Designing a nanobody against a DJ-1/PfpI domain-containing protein

The target was a DJ-1/PfpI domain-containing protein from Mycoplasma todarodis, possibly a single domain of it: MNVGGDMKNIAILVADGFEDTELIGAIDFWTREEIDFDLISIHNKKEVKGSYFAKIDTIPIDGINFDNYEHLFIPGGKSGVHFQNFNRTTEIILDFYNKNKGVFAICAAPLLLHQANILKDKTFTCWPGLNLPKSTNSECEISGNVITGRDYLSTISFAKEVSKYIKK

The starting binder was a nanobody of 117 residues: QVQLQESGGGLVQAGGSLRLSCAASGSTSSIYNMGWYRQAPGKQRELVAVIFGRDTDYADSVKGRFTISRDNAKNTVYLQMDSLRPEDTAVYYCNANILTVGVSGYWGQGTQVTVSS

The predicted pose of the binder on its target:
Amino acid sequence: MNVGGDMKNIAILVADGFEDTELIGAIDFWTREEIDFDLISIHNKKEVKGSYFAKIDTIPIDGINFDNYEHLFIPGGKSGVHFQNFNRTTEIILDFYNKNKGVFAICAAPLLLHQANILKDKTFTCWPGLNLPKSTNSECEISGNVITGRDYLSTISFAKEVSKYIKK
Amino acid sequence: QVQLQESGGGLVQAGGSLRLSCAASGSTSSIYNMGWYRQAPGKQRELVAVIFGRDTDYADSVKGRFTISRDNAKNTVYLQMDSLRPEDTAVYYCNANILTVGVSGYWGQGTQVTVSS
């Protein structure tokens, strides 16, 4: 019989250079909240390295069916360049967004949502160094199915709002 | 629109050095990051180095040998390649990513680097 979860809460896209606090802090919080997730490497690897010292086991993206996830999360960090040059980033973001699934991004990662054109009429925050027009500089913004966080110091506030969104 | 023009490729002996340049023109104020990718025959394109703001990042295979730098007055990014090895042989592409809504960023036409043993 099928005793496993056929649907997981969060697909987390990761690449080398992810912000260590943002990823580890969020998944620590969500684990304690009994929110499940998979860490998915856009490099198609079984391990990715953070910006500073973390090494995290991952699932290669080629084996992933995104229909098995309710929500999408992208952490920030130096990994942004990898997402911008990955040919499926916008496609994946739009797949979740257009299915009215949650789309969550923190720090530099909201730039990817902006580039996918899903922030047009939404309230959002992001890493101030991006200088994106209309960013609020709040620690966290909730706008429909899109939740954005400002920076690594906002990790827990962001993770709390995501947890509330998922459990409602 | 942004146009990218690479220069500086060529043939060099193993252990030697080359400096690649990538000049950006057009609507350059929207550029968020610039960097270098490379592709050897039969292989996938891979990131070599990227610069964004004051930060840089490098592929593990080139750390300590390659240095990316930027001249904002010229809208130009450089890749200093030292201690070159035959496995560095590839076409090197300049890349620039933008802040605005749209498709992925811009690419140059590529410049060949050949490292002979």
């Amino acid at each position: 019989m099928n005793v496993g979860g056929d649907m997981k809460n969060i697909a987390i896209l990761v690449a080398d250079g992810f912000e260590d606090t943002e990823l580890i802090g969020a998944i620590d919080f969500w684990t304690r909240e009994e929110i499940d997730f998979d860490l998915i490497s856009i490099h198609n690897k079984k391990e990715v390295k953070g910006s500073y010292f973390a090494k995290i086991d991952t699932i290669p993206i080629d084996g992933i069916n995104f229909d098995n996830y309710e929500h999408l999360f992208i952490p920030g960090g130096k990994s942004g360049v990898h997402f911008q040059n990955f040919n499926r980033t916008t496609e994946i973001i739009l797949d979740f967004y257009n299915k009215n699934k949650g789309v969550f991004a923190i720090c530099a990662a909201p730039l990817l949502l902006h580039q996918a054109n899903i922030l047009k009429d939404k309230t959002f925050t992001c890493w101030p160094g991006l200088n994106l027009p209309k960013s609020t500089n709040s620690e966290c913004e909730i706008s429909g199915n899109v939740i954005t966080g400002r920076d690594y110091l906002s990790t827990i506030s962001f993770a709390k709002e995501v947890s509330k969104y998922i459990k409602k | 629109q942004v146009q990218l023009q690479e220069s500086g490729g060529g043939l060099v002996q193993a252990g030697g050095s080359l400096r690649l340049s990538c000049a950006a023109s057009g609507s350059t104020s929207s550029i968020y990051n610039m960097g270098w990718y490379r592709q050897a025959p039969g292989k996938q394109r891979e990131l070599v180095a990227v610069i964004f703001g004051r930060d840089t990042d490098y592929a593990d295979s080139v750390k300590g040998r390659f240095t990316i730098s930027r001249d904002n007055a010229k809208n130009t990014v450089y890749l200093q390649m030292d201690s070159l090895r035959p496995e560095d042989t590839a076409v090197y592409y300049c890349n620039a990513n933008i802040l605005t809504v749209g498709v992925s960023g811009y690419w140059g036409q590529g410049t060949q680097v050949t490292v002979s043993s």

The site was largely helical. Target residues K78, V81, H82, Q84 and N85 formed one stretch, and A108, L111, H114, Q115 and the loop residue N117 formed another. The target's W127, L130 and L132 added hydrophobic side chains, and its K49 lay on a strand. Numbering runs sequentially along each chain and follows no antibody scheme.

All structures and binding outcomes here were computed predictions, with nothing measured experimentally. At the start, the binder's framework met target K49, H82 and N85. Of its three binding loops, CDR1 reached target Q84, L111 and L130, CDR2 lay against K78 and V81, and CDR3 ran from N85 across to N117. Each variant was made by editing the template, the best binder design up to that point.

In the I98V, G105N variant, the predicted interaction with the target was greatly strengthened. Both edits lay in CDR3. Position 98 hydrogen-bonded to target Q115 through its backbone, so the smaller valine kept that bond. G105 had made no steady contact, whereas asparagine hydrogen-bonded to the backbone of target Q84, and binder S104 now rested against target Q115. The new contacts plausibly helped, although neither edit was tested alone. This variant became the template.

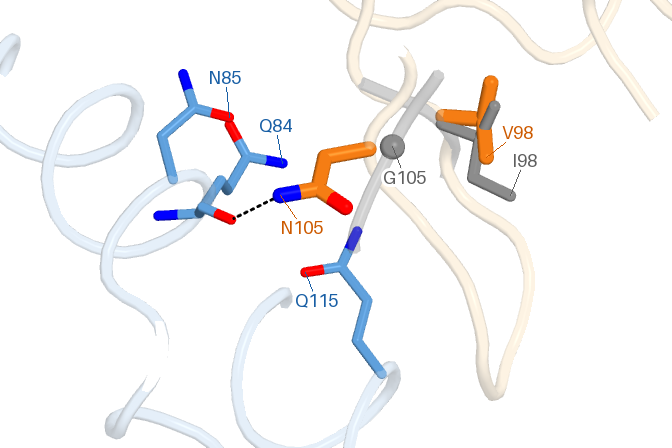
I98V and G105N beside target Q84, N85 and Q115, with old side chains in gray, new ones in orange and target residues in blue. Here and below, any dashes link polar atoms that lie close in one sampled model; the text counts only contacts that most of the models share.

As a variant of the template, V101A was predicted to be a much weaker binder. This CDR3 valine had lain against target H114 and N117, and with alanine the binder could not be placed with confidence. Lost nonpolar surface may have mattered in this particular loop sequence, but there was no reliable structure to confirm it.

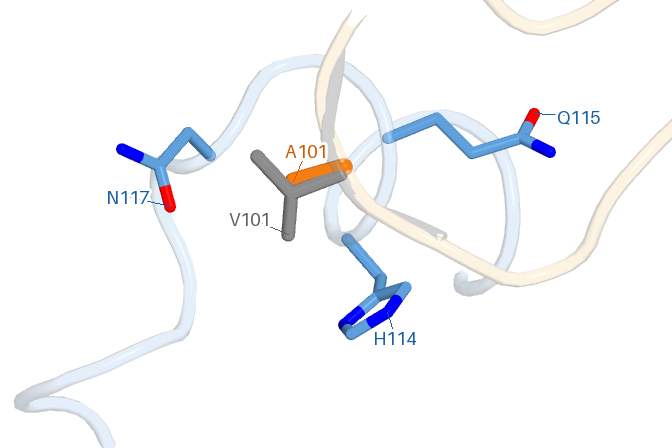
V101A beside target H114, Q115 and N117.

The N97Q variant was compared with the template, and its predicted binding was judged far worse. N97, in CDR3, had sat against target Q84. Glutamine carries the same amide one carbon farther out, so the result suggested a position sensitive to length, though the variant's placement was too uncertain to show this.

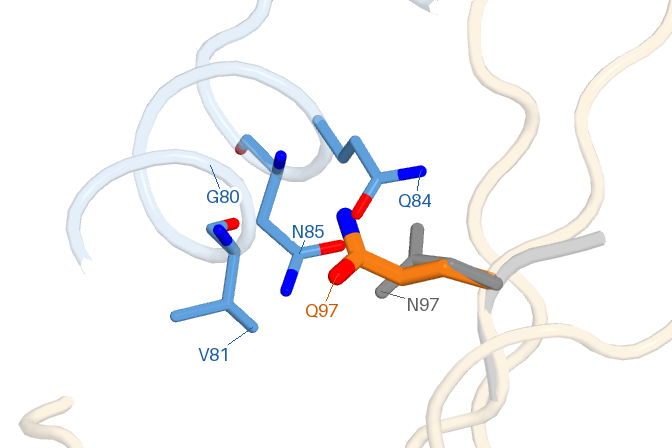
N97Q laid onto the template's pose, near target V81, Q84 and N85.

The V101A, S104G variant bound about as well as the template, according to the prediction, and was not kept. A101 still touched target H114 but no longer N117, and G104 only grazed target Q115. Binder N97 gained a hydrogen bond to target N85 and the T100 backbone gained one to target Q115, while binder N105 lost its bond. Since V101A alone had fared badly, S104G appeared to compensate, perhaps because flexible glycine let CDR3 settle differently.

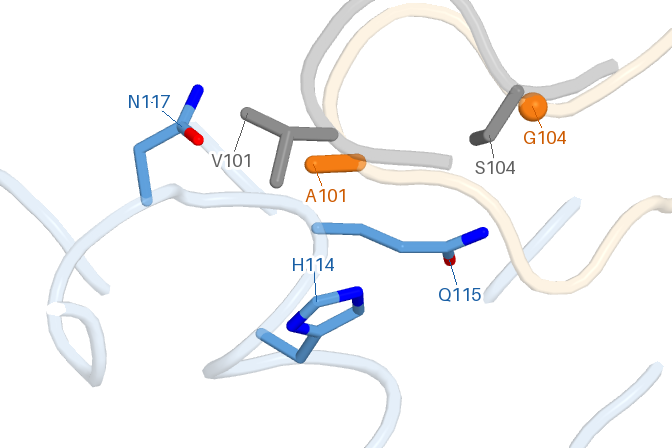
V101A and S104G beside target H114, Q115 and N117.

Following V98T, L99V, V101P and N105T, all in CDR3, predicted affinity was roughly maintained. The T98 backbone bonded to target Q84 as well as Q115, V99 and P101 stayed against target L111 and H114 respectively, and T105 kept the bond to the target's Q84 backbone. Binder N97 and T100 gained hydrogen bonds, but the backbone bonds from position 99 to target H114 and from G102 to target Q115 disappeared. Gains and losses seemed to cancel, and the template stayed.

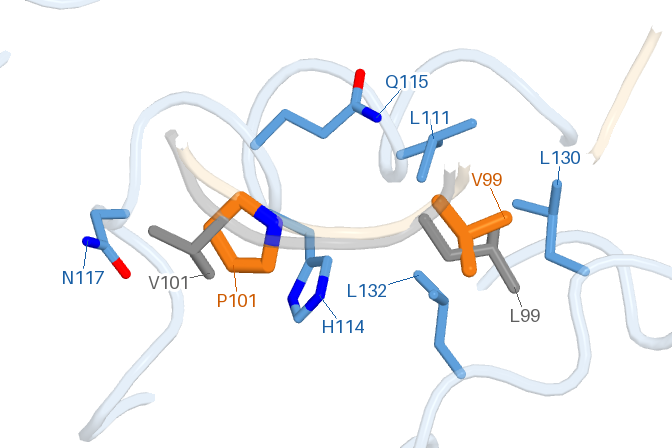
L99V and V101P among target L111, H114, Q115, N117 and L130.

Relative to the template, the Y32I, N33T, T100Y, G102S variant was expected to bind far worse. In CDR1, Y32 had covered target L111 and L130, and N33 had hydrogen-bonded to target Q84. In CDR3, T100 had made only glancing contact, while G102 had bonded backbone to backbone with target Q115. No dependable arrangement emerged, and the loss could not be assigned to any one edit.

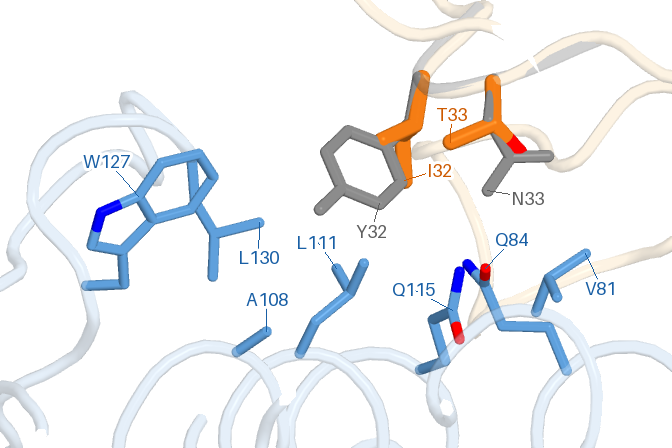
Y32I and N33T laid onto the template's pose, near target V81, Q84, L111 and L130.

In the F52I, V101A variant, the modelled interaction was greatly weakened. F52, in CDR2, had only brushed target K78, while V101 had leaned on target H114 and N117. The new complex was too uncertain to read. Because V101A alone had done similar harm on this template, the result said little about isoleucine at 52.

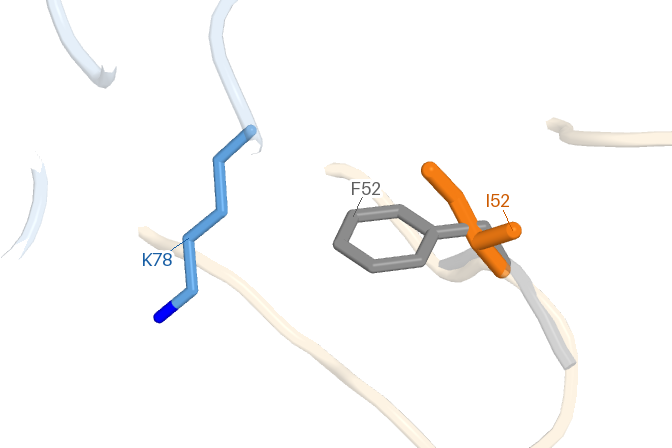
F52I laid onto the template's pose, beside target K78.

The variant combining Y32M, N95Q, V98Q and L99H was computed to be a much weaker binder. It altered Y32 and L99, which had both rested on target L111, and lengthened N95, which had hydrogen-bonded to target N85. Position 98 had bonded through its backbone. A polar histidine beside the target's leucines was one plausible cost, but with four edits and no trustworthy placement the cause remained open.

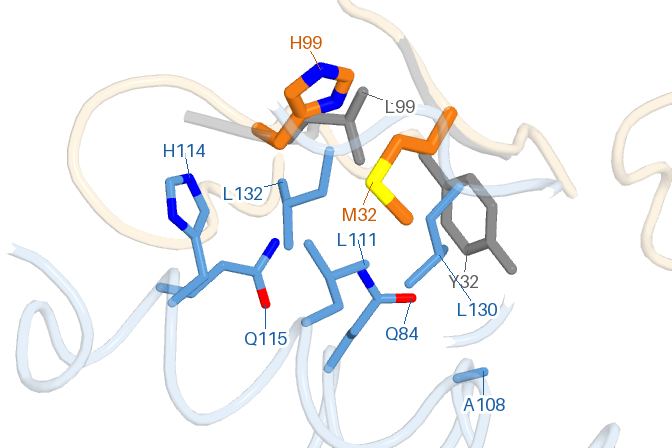
L99H and Y32M laid onto the template's pose, near target L111, H114, L130 and L132.

The R54S, V98T, V101A, S104G variant was set against the template, and its predicted binding was judged better. As with V101A and S104G earlier, binder N97 bonded to target N85 and the T100 backbone to target Q115, while binder N105 lost its bond. In addition, the T98 backbone reached target Q84, and binder N33 met target V81. That earlier pair had only broken even, so the advance presumably came from adding V98T, R54S or both. Position 54, in CDR2, had no steady contact before or after. All four edits entered the template.

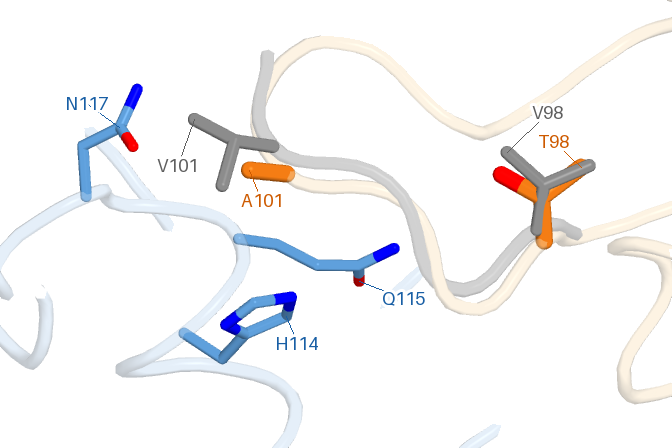
V101A and V98T beside target H114, Q115 and N117.

The N95S, L99Q variant bound far worse than this new template, by prediction. The shorter serine lost the hydrogen bond to target N85. Glutamine at 99 kept the backbone bond to target H114 but gave up leucine's hydrophobic contact with target L111. Among other shifts, binder T100 lost its bond to target Q115, and binder F52 moved from target K78 to W127. Either CDR3 edit could have accounted for the decline.

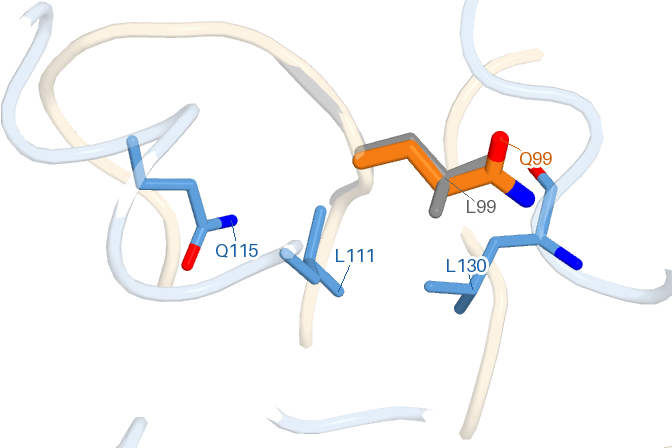
L99Q beside target L111, Q115 and L130.

Following F52I alone, predicted affinity increased over the template. Isoleucine lay against target K78, as phenylalanine had, but the backbone of binder T56 now hydrogen-bonded to that lysine, and binder A101 settled onto target H114. The smaller side chain may have let CDR2 fit more closely. F52I was carried forward, and it showed that an edit from a poor combination could still be useful in another setting.

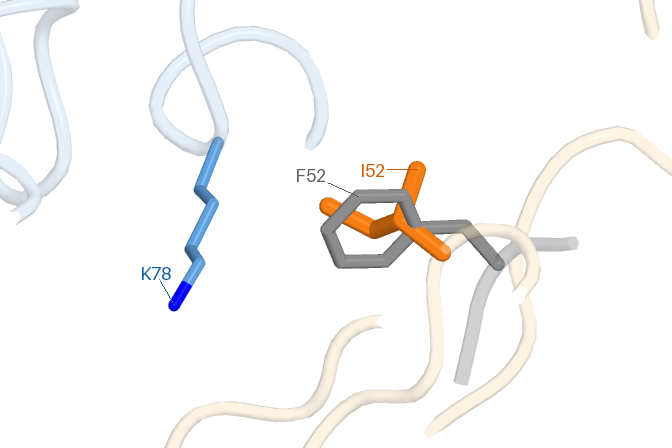
F52I beside target K78.

Relative to the template, the Y32H, T98S, G102Y, G104H variant was predicted to bind far worse. H32 reached target L111 but no longer L130, while S98 kept its backbone bonds. Y102 and H104 made side-chain contacts with target N117 and Q115 respectively, yet the backbone bonds from binder positions 100 and 102 to Q115 were lost. Bulk in place of the glycines may have distorted the loop, and reduced cover of the leucines may also have contributed.

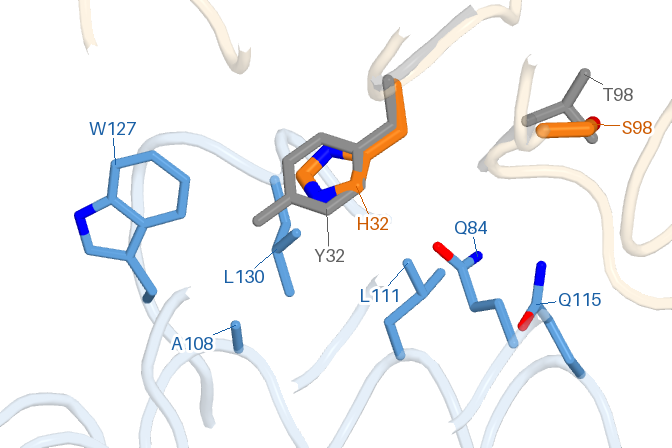
Y32H and T98S among target Q84, L111, Q115 and L130.

In the Y32F, G102R variant, the computed interaction was sharply weakened. Phenylalanine removed only the hydroxyl from the ring that had covered target L111 and L130, whereas arginine replaced the glycine bonded to the backbone of target Q115. Glycine can adopt backbone angles that other residues resist, which made G102R a reasonable suspect. However, the binder had no reliable placement, and a role for the hydroxyl could not be excluded.

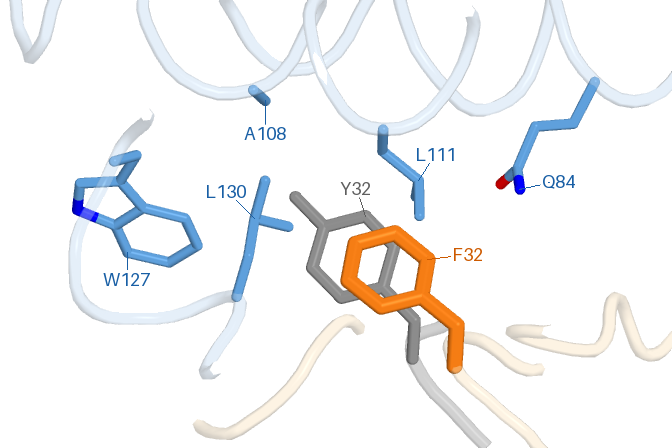
Y32F among target Q84, A108, L111, W127 and L130.

As a variant of the template, L99F was expected to be a weaker binder. Leucine had rested on target L111, and phenylalanine met target L130 instead. The side chain remained hydrophobic, so shape seemed to matter too. This agreed with the earlier combinations, in which valine kept the L111 contact in a tolerated variant and glutamine lost it in a poor one.

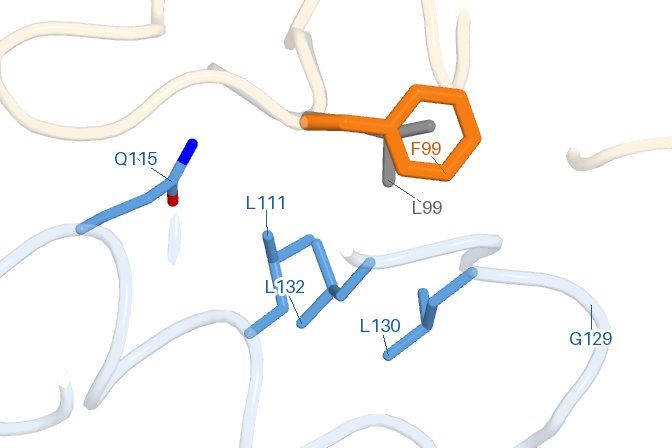
L99F beside target L111, Q115, L130 and L132.

The N97L variant was weighed against the template, and its modelled binding was judged far worse. Leucine touched target V81 and Q84 but had no amide with which to hydrogen-bond to target N85. The bonds from binder N33 to target Q84 and from binder T56 to target K78 also went. Similar size was apparently no substitute for polar chemistry.

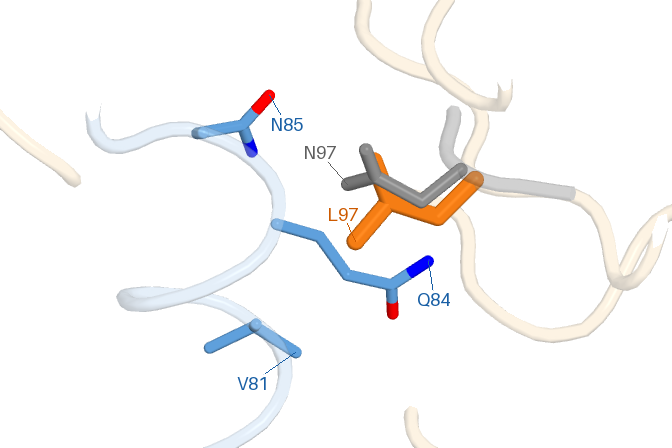
N97L beside target V81, Q84 and N85.

The N97F variant bound the target far worse in the prediction. The ring spread across target Q84, L111 and Q115, and binder N105 regained its bond to the Q84 backbone. However, both position 97 and framework Y37 lost their hydrogen bonds to target N85, and binder N33 and I52 lost contact with target V81 and K78 respectively. The large ring seemed to make its contacts at the expense of those around it.

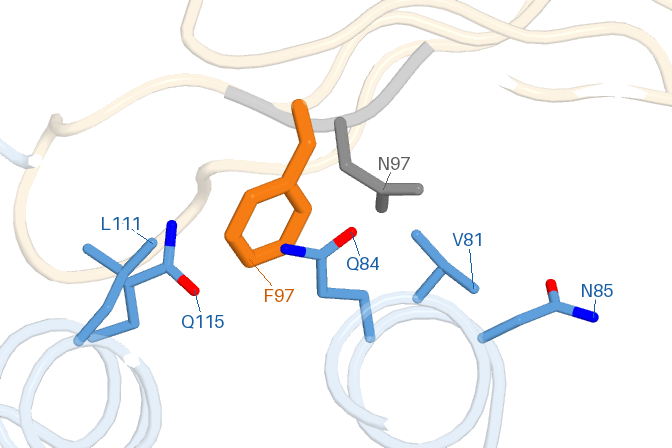
N97F among target V81, Q84, N85, L111 and Q115.

Following I52Y and T98Q, predicted affinity fell steeply from that of the template. Q98 kept the backbone bonds to target Q84 and Q115, and Y52 still lay against target K78, but binder T56 lost its bond to that lysine. That bond had also been absent with phenylalanine at 52, suggesting that an aromatic ring hindered it, although a cost from T98Q remained possible.

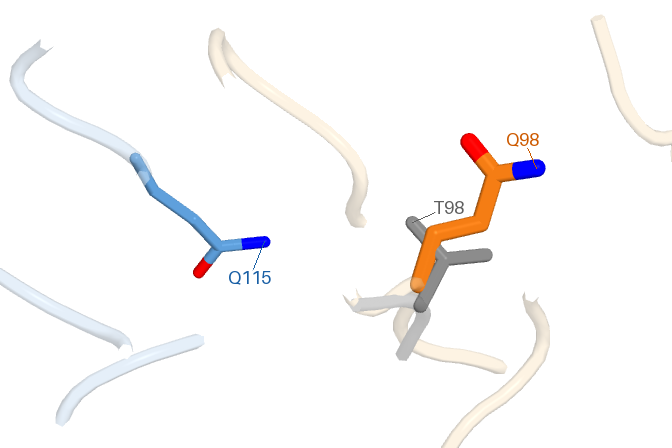
T98Q beside target Q115.

The best design overall was the template reached with F52I, and it was predicted to bind far better than the start, with a confidently modelled interface. It carried F52I, R54S, I98T, V101A, S104G and G105N: QVQLQESGGGLVQAGGSLRLSCAASGSTSSIYNMGWYRQAPGKQRELVAVIIGSDTDYADSVKGRFTISRDNAKNTVYLQMDSLRPEDTAVYYCNANTLTAGVGNYWGQGTQVTVSS

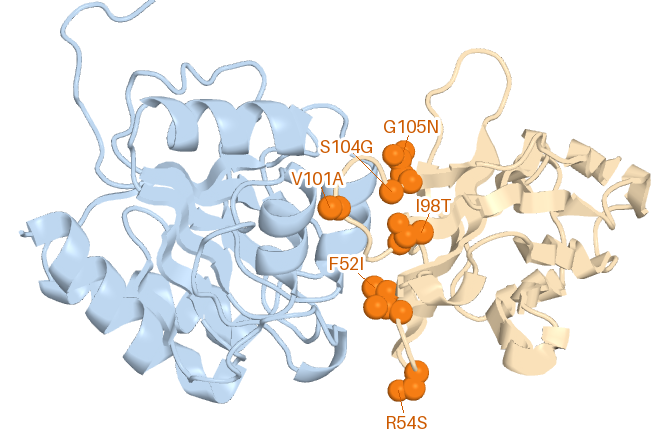
The final complex, with the target in pale blue, the binder in pale orange and side chains that differ from the start as orange spheres.

Taken together, the predictions favored polar partners for target Q84 and N85, supplied by binder N33, Y37, N95 and N97. The evidence was clearest for asparagine at 97, where a longer amide, an aliphatic side chain and an aromatic ring each did much worse. Over target L111 and L130, they favored binder Y32 and a modest aliphatic residue such as L99, although position 32 was never edited alone. Beside target K78, they preferred isoleucine to an aromatic ring at binder position 52. The contacts of binder L47, V50, D60 and W107, including the salt bridge from D60 to target K49, were retained but never probed.

Along target Q115, the predictions favored backbone hydrogen bonds from binder positions 98, 100 and 102, in a loop with threonines at 98 and 100 and glycines at 102 and 104. Alanine at 101 was tolerated only alongside G104. The changes to avoid were those found in poorly predicted variants: bulky replacements for these glycines, polar or aromatic residues at 99, and side chains that gave up the hydrogen bonds to target N85.